# Fitting a nanobody to a SnoaL-like protein

The target is a SnoaL-like domain-containing protein from Actinomycetes, and the sequence used here may be just one domain of it.

Target sequence: MTAQTRETVQAYHRARFDGDVTAAAAELAGTFTFRSPLIESADTRGHLDGLAAFVGIVTGVDLISELYGETEATLVYDVHTATPVGTQHTAEHFRLRDGKIEAITLIFDATRWHPLMAAVQR

Starting nanobody: EVQLVESGGGLVQPGRSLTLSCAASGFSVSDFFMGWYRQAPGKQRELVAAIYGDDAYYADSVKGRFTISRDNAKNSIYLQMNSLRPEDTALYYCAAFSFSAFKRYWGQGTQVTVSS

This is the structural model for those sequences.
């Protein structure tokens, strides 16, 4: 159970930051939901579009910690971006059902992201 | 609607220079994260250069050779490519990124071929 959770989450993490959004999508459940300080989605397609866009501005990822339970996982990592934000310190919590990821919660300081998102809307 | 139109691609000899242009409509280039991406045959699309505000990013493989710039009056971005190498051969795309929608808009691309 924990080994299956680890395999699923590791496959998702590697695939998305390798730019293989299709392979990453294969690890998501049909009931998938996503939350972050900036965006929420109950729509798998909407999440995949956002993931593809975000990965396109990522220049590197440094994995710091990985913790696995039977049906949940937490990754802590630094995401380096080609933006004024620079490096995002990220914790990511995964909830799994039947070996697929059904919910992701991202935790990071959104302070430097808010001006970028507001300027686009102005 | 967002539209991006690239131009300036072509066939050039190694060591030569080329300037790519991207004309934008439907938004102001000064308000968006703008970037140049490239895709060589059999490879994934990669970020080459990006600009937002006063900040610019360059991939390591092009630092010192390529320069991204923005002309707000023409609502355009440019990629100056100097000292071109055969490994720079690719289809080059202009892109705009909406942080609020977490969505990226693409142009149709312009081919750059560097060959003897």
């Amino acid at each position: 159970m924990t080994a299956q959770t680890r395999e699923t989450v590791q496959a998702y993490h590697r695939a998305r930051f390798d730019g293989d959004v299709t392979a990453a999508a294969a690890e998501l459940a049909g009931t998938f939901t996503f939350r972050s300080p900036l965006i929420e989605s109950a729509d798998t397609r909407g999440h995949l579009d956002g993931l593809a866009a975000f990965v396109g501005i990522v220049t590197g990822v440094d994995l710091i910690s990985e913790l696995y339970g039977e049906t949940e996982a937490t990754l802590v990592y630094d995401v380096h971006t080609a933006t004024p934000v620079g490096t995002q310190h990220t914790a990511e919590h995964f909830r799994l059902r039947d070996g697929k990821i059904e919910a992701i919660t991202l935790i990071f300081d959104a302070t430097r992201w808010h001006p970028l998102m507001a300027a686009v809307q102005r | 609607e967002v539209q991006l139109v690239e131009s300036g691609g072509g066939l050039v000899q190694p060591g030569r220079s080329l300037t790519l242009s991207c004309a934008a409509s439907g938004f102001s280039v000064s308000d968006f994260f703008m970037g140049w991406y490239r895709q060589a045959p059999g490879k994934q699309r990669e970020l080459v250069a990006a600009i937002y505000g006063d900040d610019a990013y360059y991939a390591d493989s092009v630092k010192g050779r390529f320069t991204i710039s923005r002309d707000n009056a023409k609502n355009s971005i440019y990629l100056q490519m100097n000292s071109l190498r055969p490994e720079d051969t690719a289809l080059y795309y202009c892109a705009a990124f909406s942080f609020s929608a977490f969505k990226r808009y693409w142009g149709q691309g312009t081919q750059v071929t560097v060959s003897s």

The site on the target includes helical residues from G50 to I57 and from W113 to M117, the strand residue T59, a loop at A82 to P84, and the tail around V120 and Q121. Numbering is sequential along each chain and follows no antibody scheme. Every structure and outcome here comes from prediction, and none is measured.

Each candidate is made from the best design so far, the incumbent, and compared with it. The starting nanobody has no reliably predicted position on the target.

## CDR2 and CDR3

What happens when A50F puts a large ring in the binder's CDR2, where the alanine has no assignable contacts? The candidate scores below the incumbent. It also lacks a dependable placement, so contacts cannot explain the result.

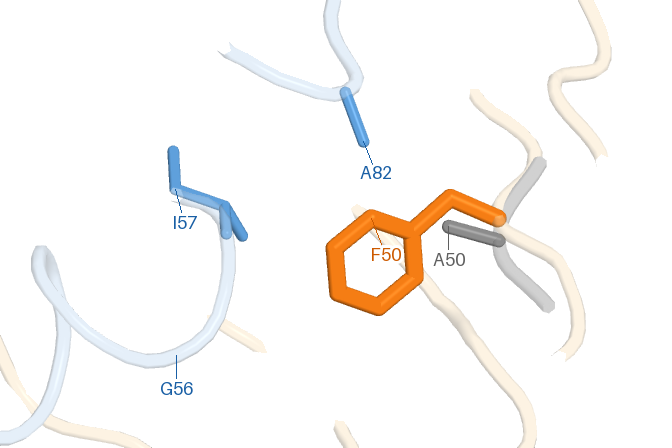
A50F is shown with the old side chain in gray, the new one in orange, and target G56, I57 and A82 in blue. Throughout, dashed lines are the polar contacts of just the one model drawn; a bond that most other predictions lack is treated as absent in the text.

How does Y52R+F97V fare, trading aromatics with no established partners in CDR2 and CDR3 for a charged side chain and a small branched one? It comes out behind in the prediction. The complex remains uncertain, and the effects of the two edits cannot be separated.

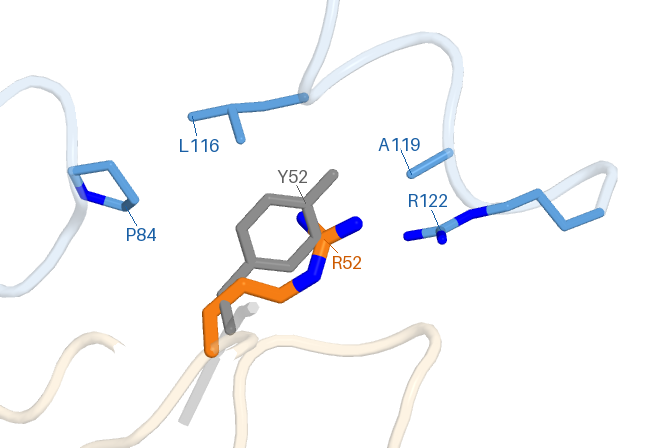
Y52R is shown with target P84, L116, A119 and R122.

What about F102W, which enlarges a CDR3 ring that likewise has no defined contacts? This candidate is predicted to bind far more tightly and becomes the incumbent. The nanobody now takes a definite position, with its W102 against target G50, F54, W113 and M117 and hydrogen-bonded to the G50 backbone. Tryptophan probably suits this spot because it offers both a broader nonpolar face and a ring NH, a donor that phenylalanine lacks.

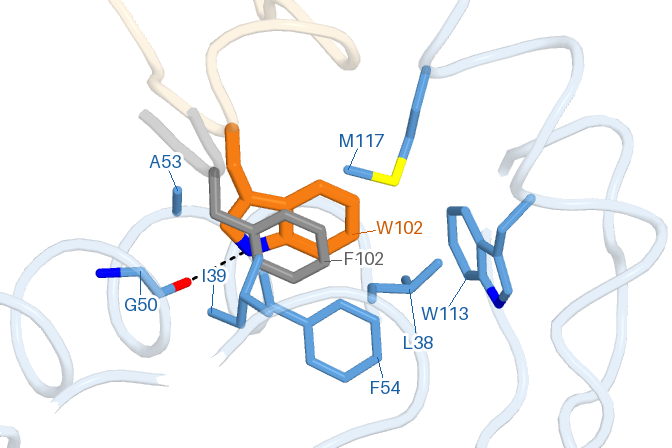
F102W is shown among target L38, G50, F54, W113 and M117.

## The target's tail and the edge near A82

Binder S28 in CDR1 shares a backbone hydrogen bond with target R122, and binder S100 in CDR3 hydrogen-bonds to target Q121, so what does S28D+S100T do? It is predicted to diminish binding. D28 has no lasting partner, T100 only grazes target M117 and V120, and binder D31 loses its contacts with target Q121 and R122. A looser hold on the tail may be the cost, though this pair alone cannot show which edit causes it.

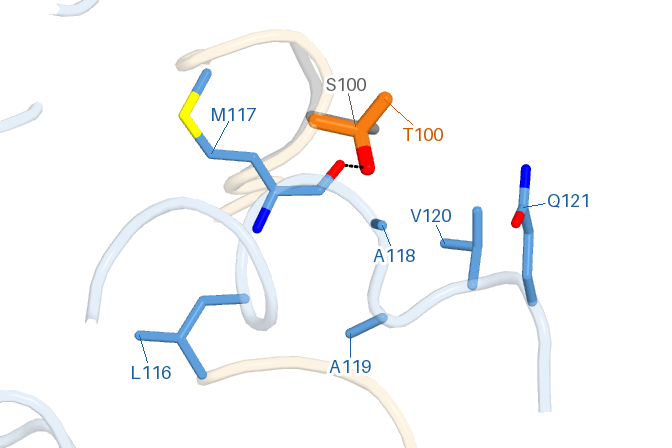
S100T is shown beside target residues L116 through Q121.

And Y57H+S98D, where the binder's tyrosine rests on target T59 and A82 and its serine hydrogen-bonds to target Q121? The pair is computed to be unfavorable. H57 keeps only A82, and D98 makes no stable contact. Binder F99 gains target I57, but binder S28 and D31 lose hydrogen bonds to the tail. Aspartate cannot donate a hydrogen bond as serine does, which may matter, although the smaller ring at 57 could also contribute.

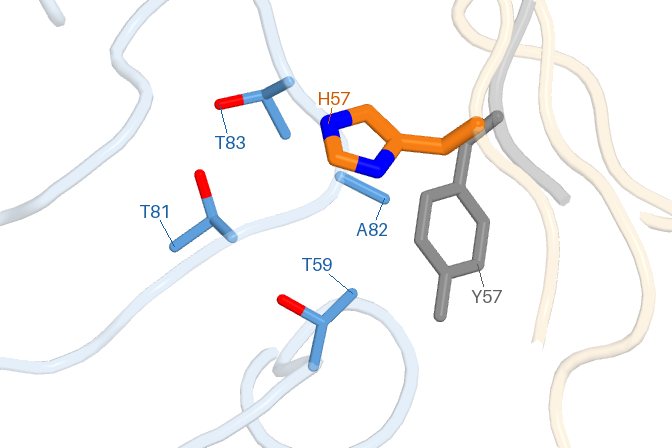
Y57H is shown with target T59, T81, A82 and T83.

## The helical face and its surroundings

Binder F99 lies against target T83, W113, L116 and M117. What follows from Y57T+F99Y, which adds a hydroxyl to that ring and removes the ring touching target T59 and A82? The candidate scores far below the incumbent and can no longer be placed with confidence. A hydroxyl may be costly among such nonpolar neighbors, but the edit at 57 clouds that reading.

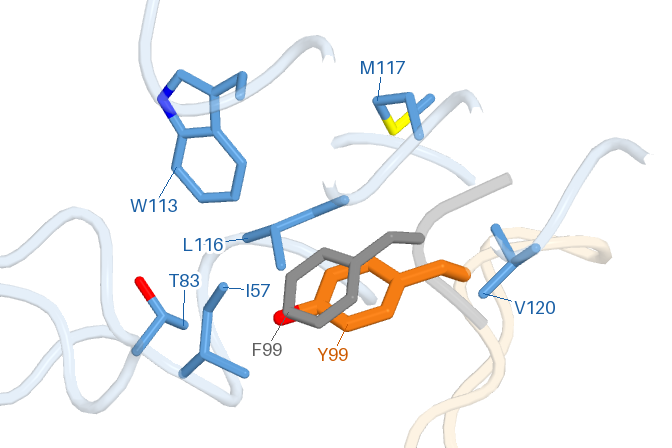
F99Y is shown with target I57, T83, W113, L116 and M117.

What if F99L offers those same target residues a nonpolar side chain without a ring? Binding is predicted to be much weaker, and no clear complex emerges. Greasiness alone seems insufficient here, perhaps because leucine lacks the reach and flat face of phenylalanine.

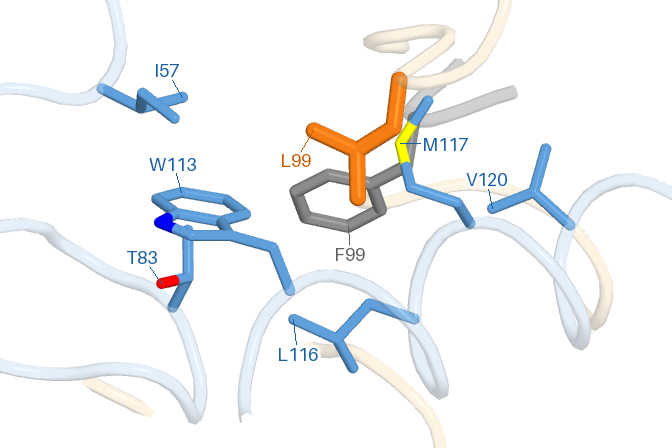
F99L is shown among target I57, T83, W113, L116 and M117.

How does leucine do in W102L, replacing the binder residue that touches target G50, F54, W113 and M117? It comes out far behind in the prediction, and the nanobody's position becomes uncertain. Neither leucine nor the original phenylalanine supports a defined complex, which suggests that tryptophan's size, its bond to the G50 backbone, or both are needed.

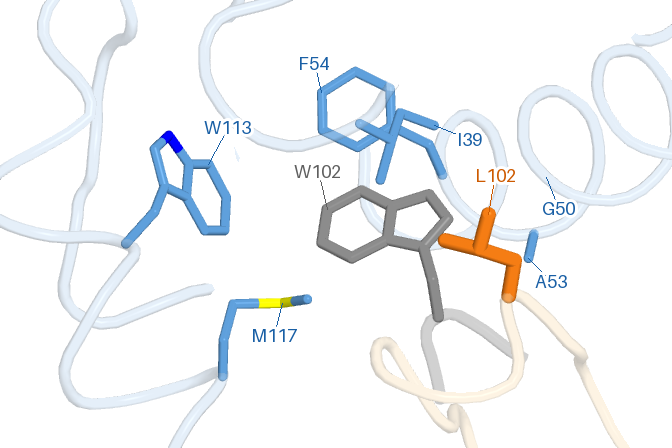
W102L is shown with target G50, A53, F54, W113 and M117.

Binder F32 leans on target Q121, and binder Y57 on target T59 and A82. What happens when F32N+Y57S makes both small and polar? The pair is computed to be strongly unfavorable, leaving no trustworthy arrangement to inspect. Lost aromatic packing is a plausible cause, but it cannot be assigned to one position.

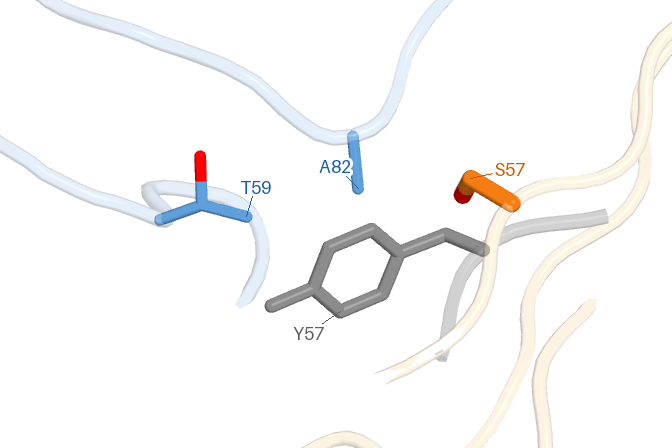
Y57S is shown beside target T59 and A82.

What of F97S+F99I, which replaces one CDR3 ring lying on target A53 and I57 and another on target T83, W113, L116 and M117? It is predicted to diminish binding sharply, and the complex loses its definition. The result fits the sensitivity already seen at binder position 99, though serine at 97 also removes nonpolar surface.

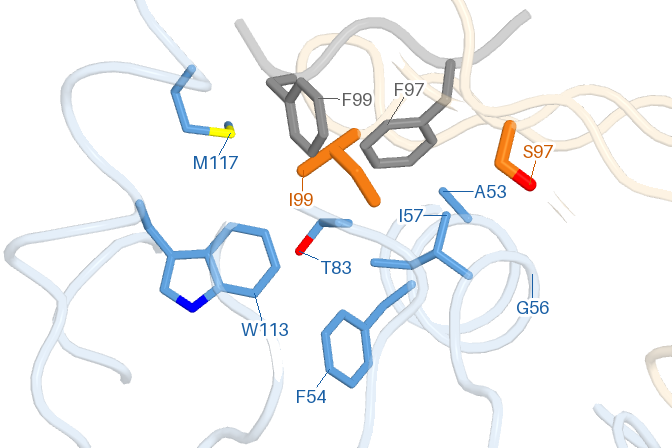
F97S+F99I is shown with target A53, I57, T83, W113 and M117.

## CDR3 positions 99 and 100

What does S100T do alone, adding a methyl group to the serine that bonds to target Q121? It scores below the incumbent. T100 sits against target M117 and V120 without that hydrogen bond, while binder S28 and D31 give up contacts with target R122 and Q121, respectively. The branch may shift how the loop meets the tail, and it evidently carries a cost even without S28D.

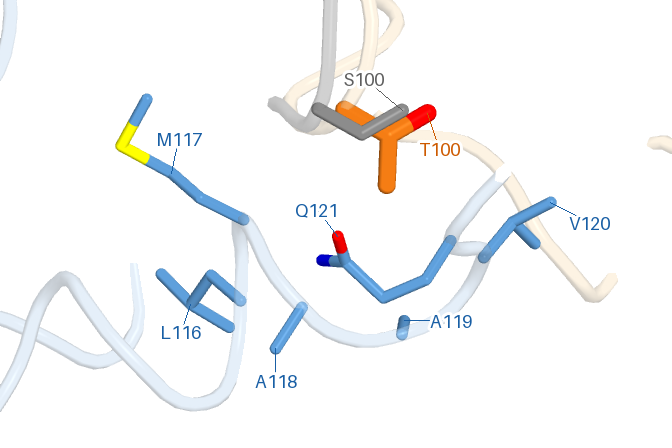
S100T is shown with the target stretch that includes M117, V120 and Q121.

And F99Y alone, changing the ring against target T83, W113, L116 and M117 while binder Y57 stays? This candidate is predicted to bind far more weakly and has no settled placement. The hydroxyl is therefore enough for a large loss without Y57T, probably because this snug, mostly nonpolar spot offers it too little room or no bonding partner.

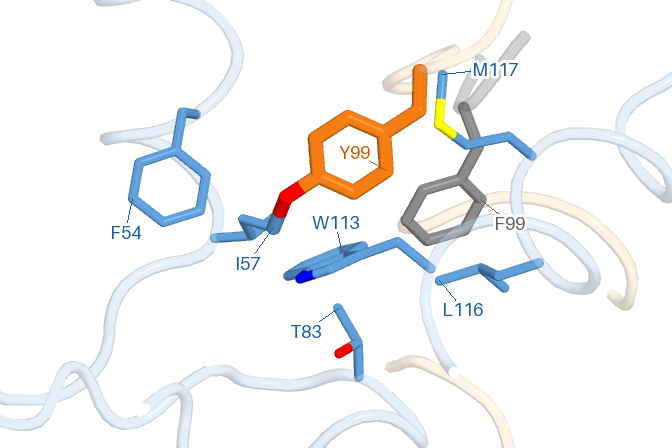
F99Y is shown among target F54, I57, T83, W113, L116 and M117.

## Around target I57 and the A82 loop

Where does F32Y+Y57N land, altering the binder's ring on target Q121 and replacing its ring on target T59 and A82? It comes out about level in the prediction, and the incumbent stays. Y32 still meets Q121, while N57 retains A82 only. Position 57 apparently can do without a ring, which points tentatively to F32N as the larger problem in F32N+Y57S.

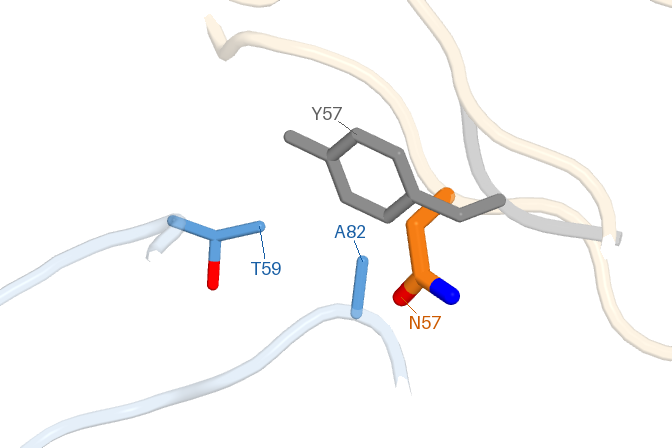
Y57N is shown next to target T59 and A82.

Binder F33 in CDR1 spans target I57, A82 and T83, so how does F33I compare? It scores far below the incumbent, with no reliable model of the complex. Isoleucine is smaller and branches right next to the backbone, so its shape may fit poorly between the target's helix and loop.

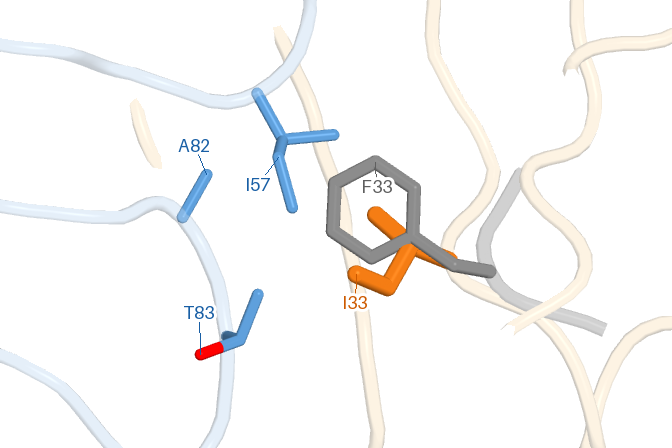
F33I is shown with target I57, A82 and T83.

What comes of D55F+F97I, given that binder D55 in CDR2 has no consistent partner and binder F97 touches target A53 and I57? The pair is predicted to boost binding, and both edits are carried forward. F55 lies across target A82, T83 and P84, while I97 keeps only A53. Binder F99 and W102 pick up target I57, and binder R104 reaches target A52.

New packing on the loop is the likeliest source of the gain, though neither edit is tested alone. Binder S28 and D31 lose the same tail contacts as with S100T, so those contacts appear dispensable here.

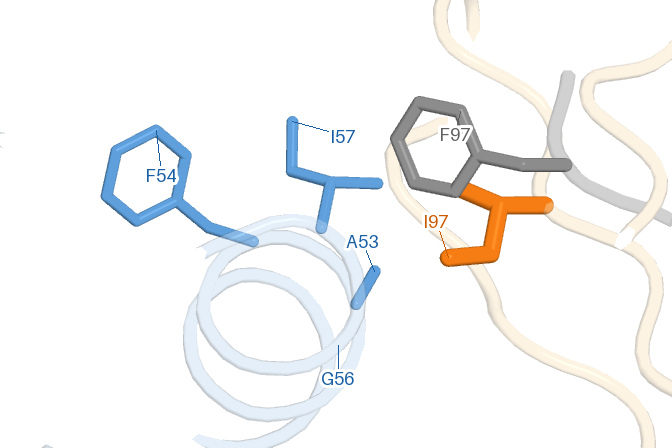
F97I is shown beside target A53, F54, G56 and I57.

What if F55V+F99W shrinks the side chain on target A82, T83 and P84 and enlarges the one now on target I57, T83, L116 and M117? The candidate comes out far behind in the prediction and has no convincing placement. Given the other results at 99, crowding by tryptophan is a reasonable guess, but valine may also cover less of the loop.

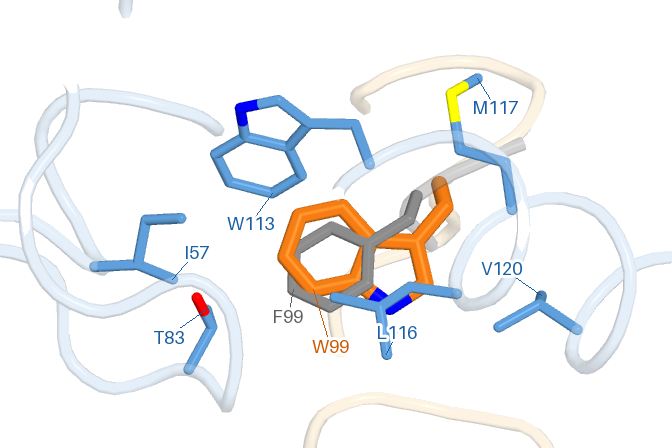
F99W is shown with target I57, T83, W113, L116 and M117.

## The A53 helix and neighboring surfaces

Binder R104 rests on target A52 and A53 and hydrogen-bonds to the A52 backbone. How does R104L, which removes the charge, change things? It is computed to be favorable and joins the incumbent. L104 touches both alanines without the hydrogen bond, and binder framework residue Q44 gains a contact with target D18. Leucine plausibly matches this nonpolar patch while avoiding the cost of drawing a charge partly out of water.

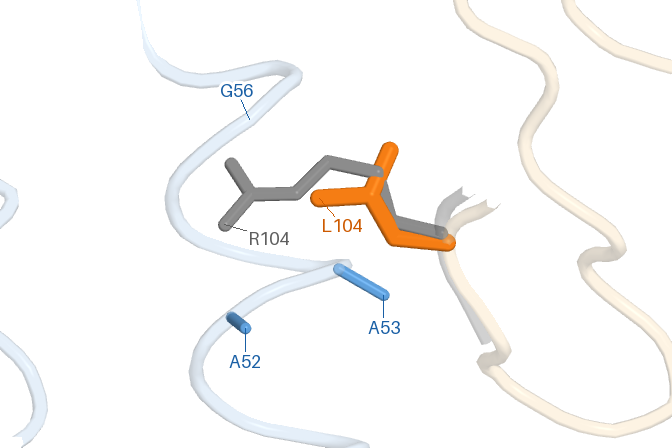
R104L is shown with target A52, A53 and G56.

Binder Y52 touches target P84 and L116 and bonds to the L116 backbone, while binder Y57 touches target T59 and A82. What happens when Y52F+Y57F removes both hydroxyls? Predicted binding is about unchanged, so the tyrosines stay. F52 keeps only its packing on L116, and F57 keeps both neighbors. Neither hydroxyl seems essential, unless the two edits offset each other.

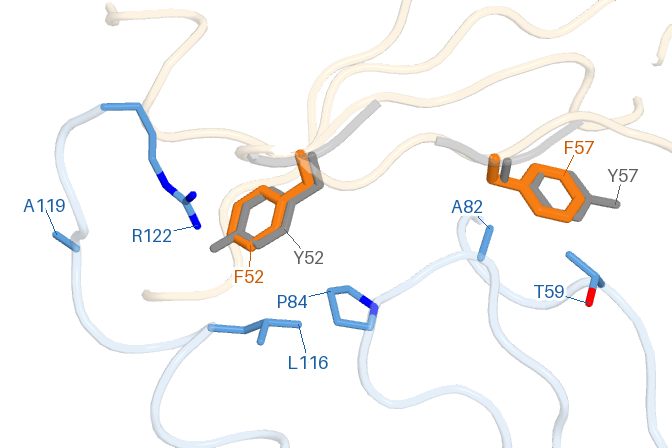
Y52F+Y57F is shown with target T59, A82, P84 and L116.

How about F33L+I97F, which removes the binder's ring on target I57, A82 and T83 and restores one where isoleucine now meets target A53 and G56? This candidate scores above the incumbent and replaces it. L33 touches only target I57, and F97 covers A53 and I57. Binder F99 trades target I57 for W113, and binder W102 regains its packing and hydrogen bond at target G50. Binder Q44 loses its packing on target D18, and binder Y52 its bond to target L116.

The restored ring may seat CDR3 better, and leucine, branching farther from the backbone, may fit at 33 where isoleucine does not. The edits arrive together in a changed background, however, so neither earns sole credit.

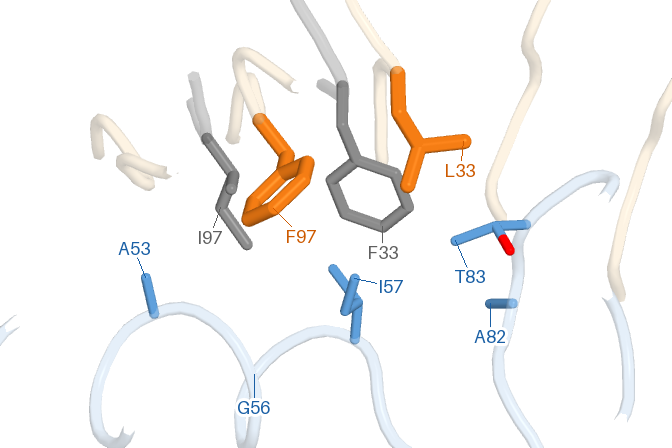
F33L+I97F is shown with target A53, G56, I57, A82 and T83.

## The whole interface

The best design overall carries F33L+D55F+F102W+R104L, with position 97 back at its original phenylalanine. It is predicted to bind far more tightly than the start, and its interface is modelled with confidence.

Final nanobody: EVQLVESGGGLVQPGRSLTLSCAASGFSVSDFLMGWYRQAPGKQRELVAAIYGDFAYYADSVKGRFTISRDNAKNSIYLQMNSLRPEDTALYYCAAFSFSAWKLYWGQGTQVTVSS

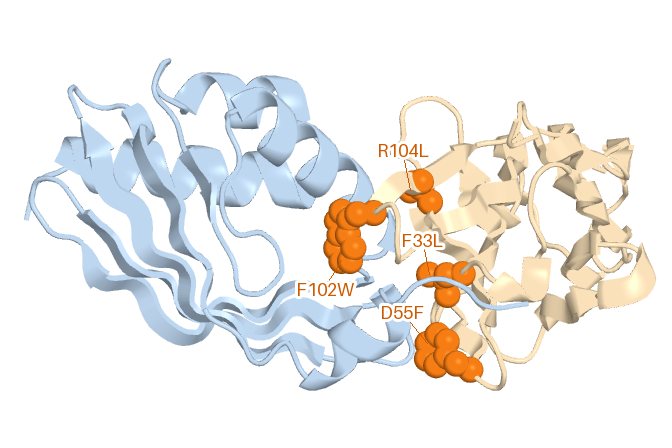
The final complex is shown with the target in pale blue, the binder in pale orange, and side chains that differ from the start as orange spheres.

What, then, does this target want from a binder? Above all, the predictions favor two particular aromatics in CDR3. Tryptophan at 102 lies among target L38, G50, F54, W113 and M117 and bonds to the G50 backbone. Phenylalanine at 99 fits against target T83, W113, L116 and M117.

Around this core they favor nonpolar packing, such as leucine at 104, which ends up on target A53 and G56. Phenylalanine at 55 on the target's A82 to P84 loop, phenylalanine at 97 on target A53 and I57, and leucine at 33 on target I57 follow the same pattern, though their support comes from paired edits. Binder framework residues Y37 and Q44 add hydrogen bonds to the backbones of target G56 and D18, respectively, but their value is untested. Binder position 57 seems fairly tolerant, while rings at 32 and 52 and serines at 98 and 100 are the safer choices.

The predictions argue against phenylalanine at binder position 50, isoleucine at 33 and threonine at 100. Most consistently, they disfavor a smaller side chain at 102 and every replacement tried for the phenylalanine at 99.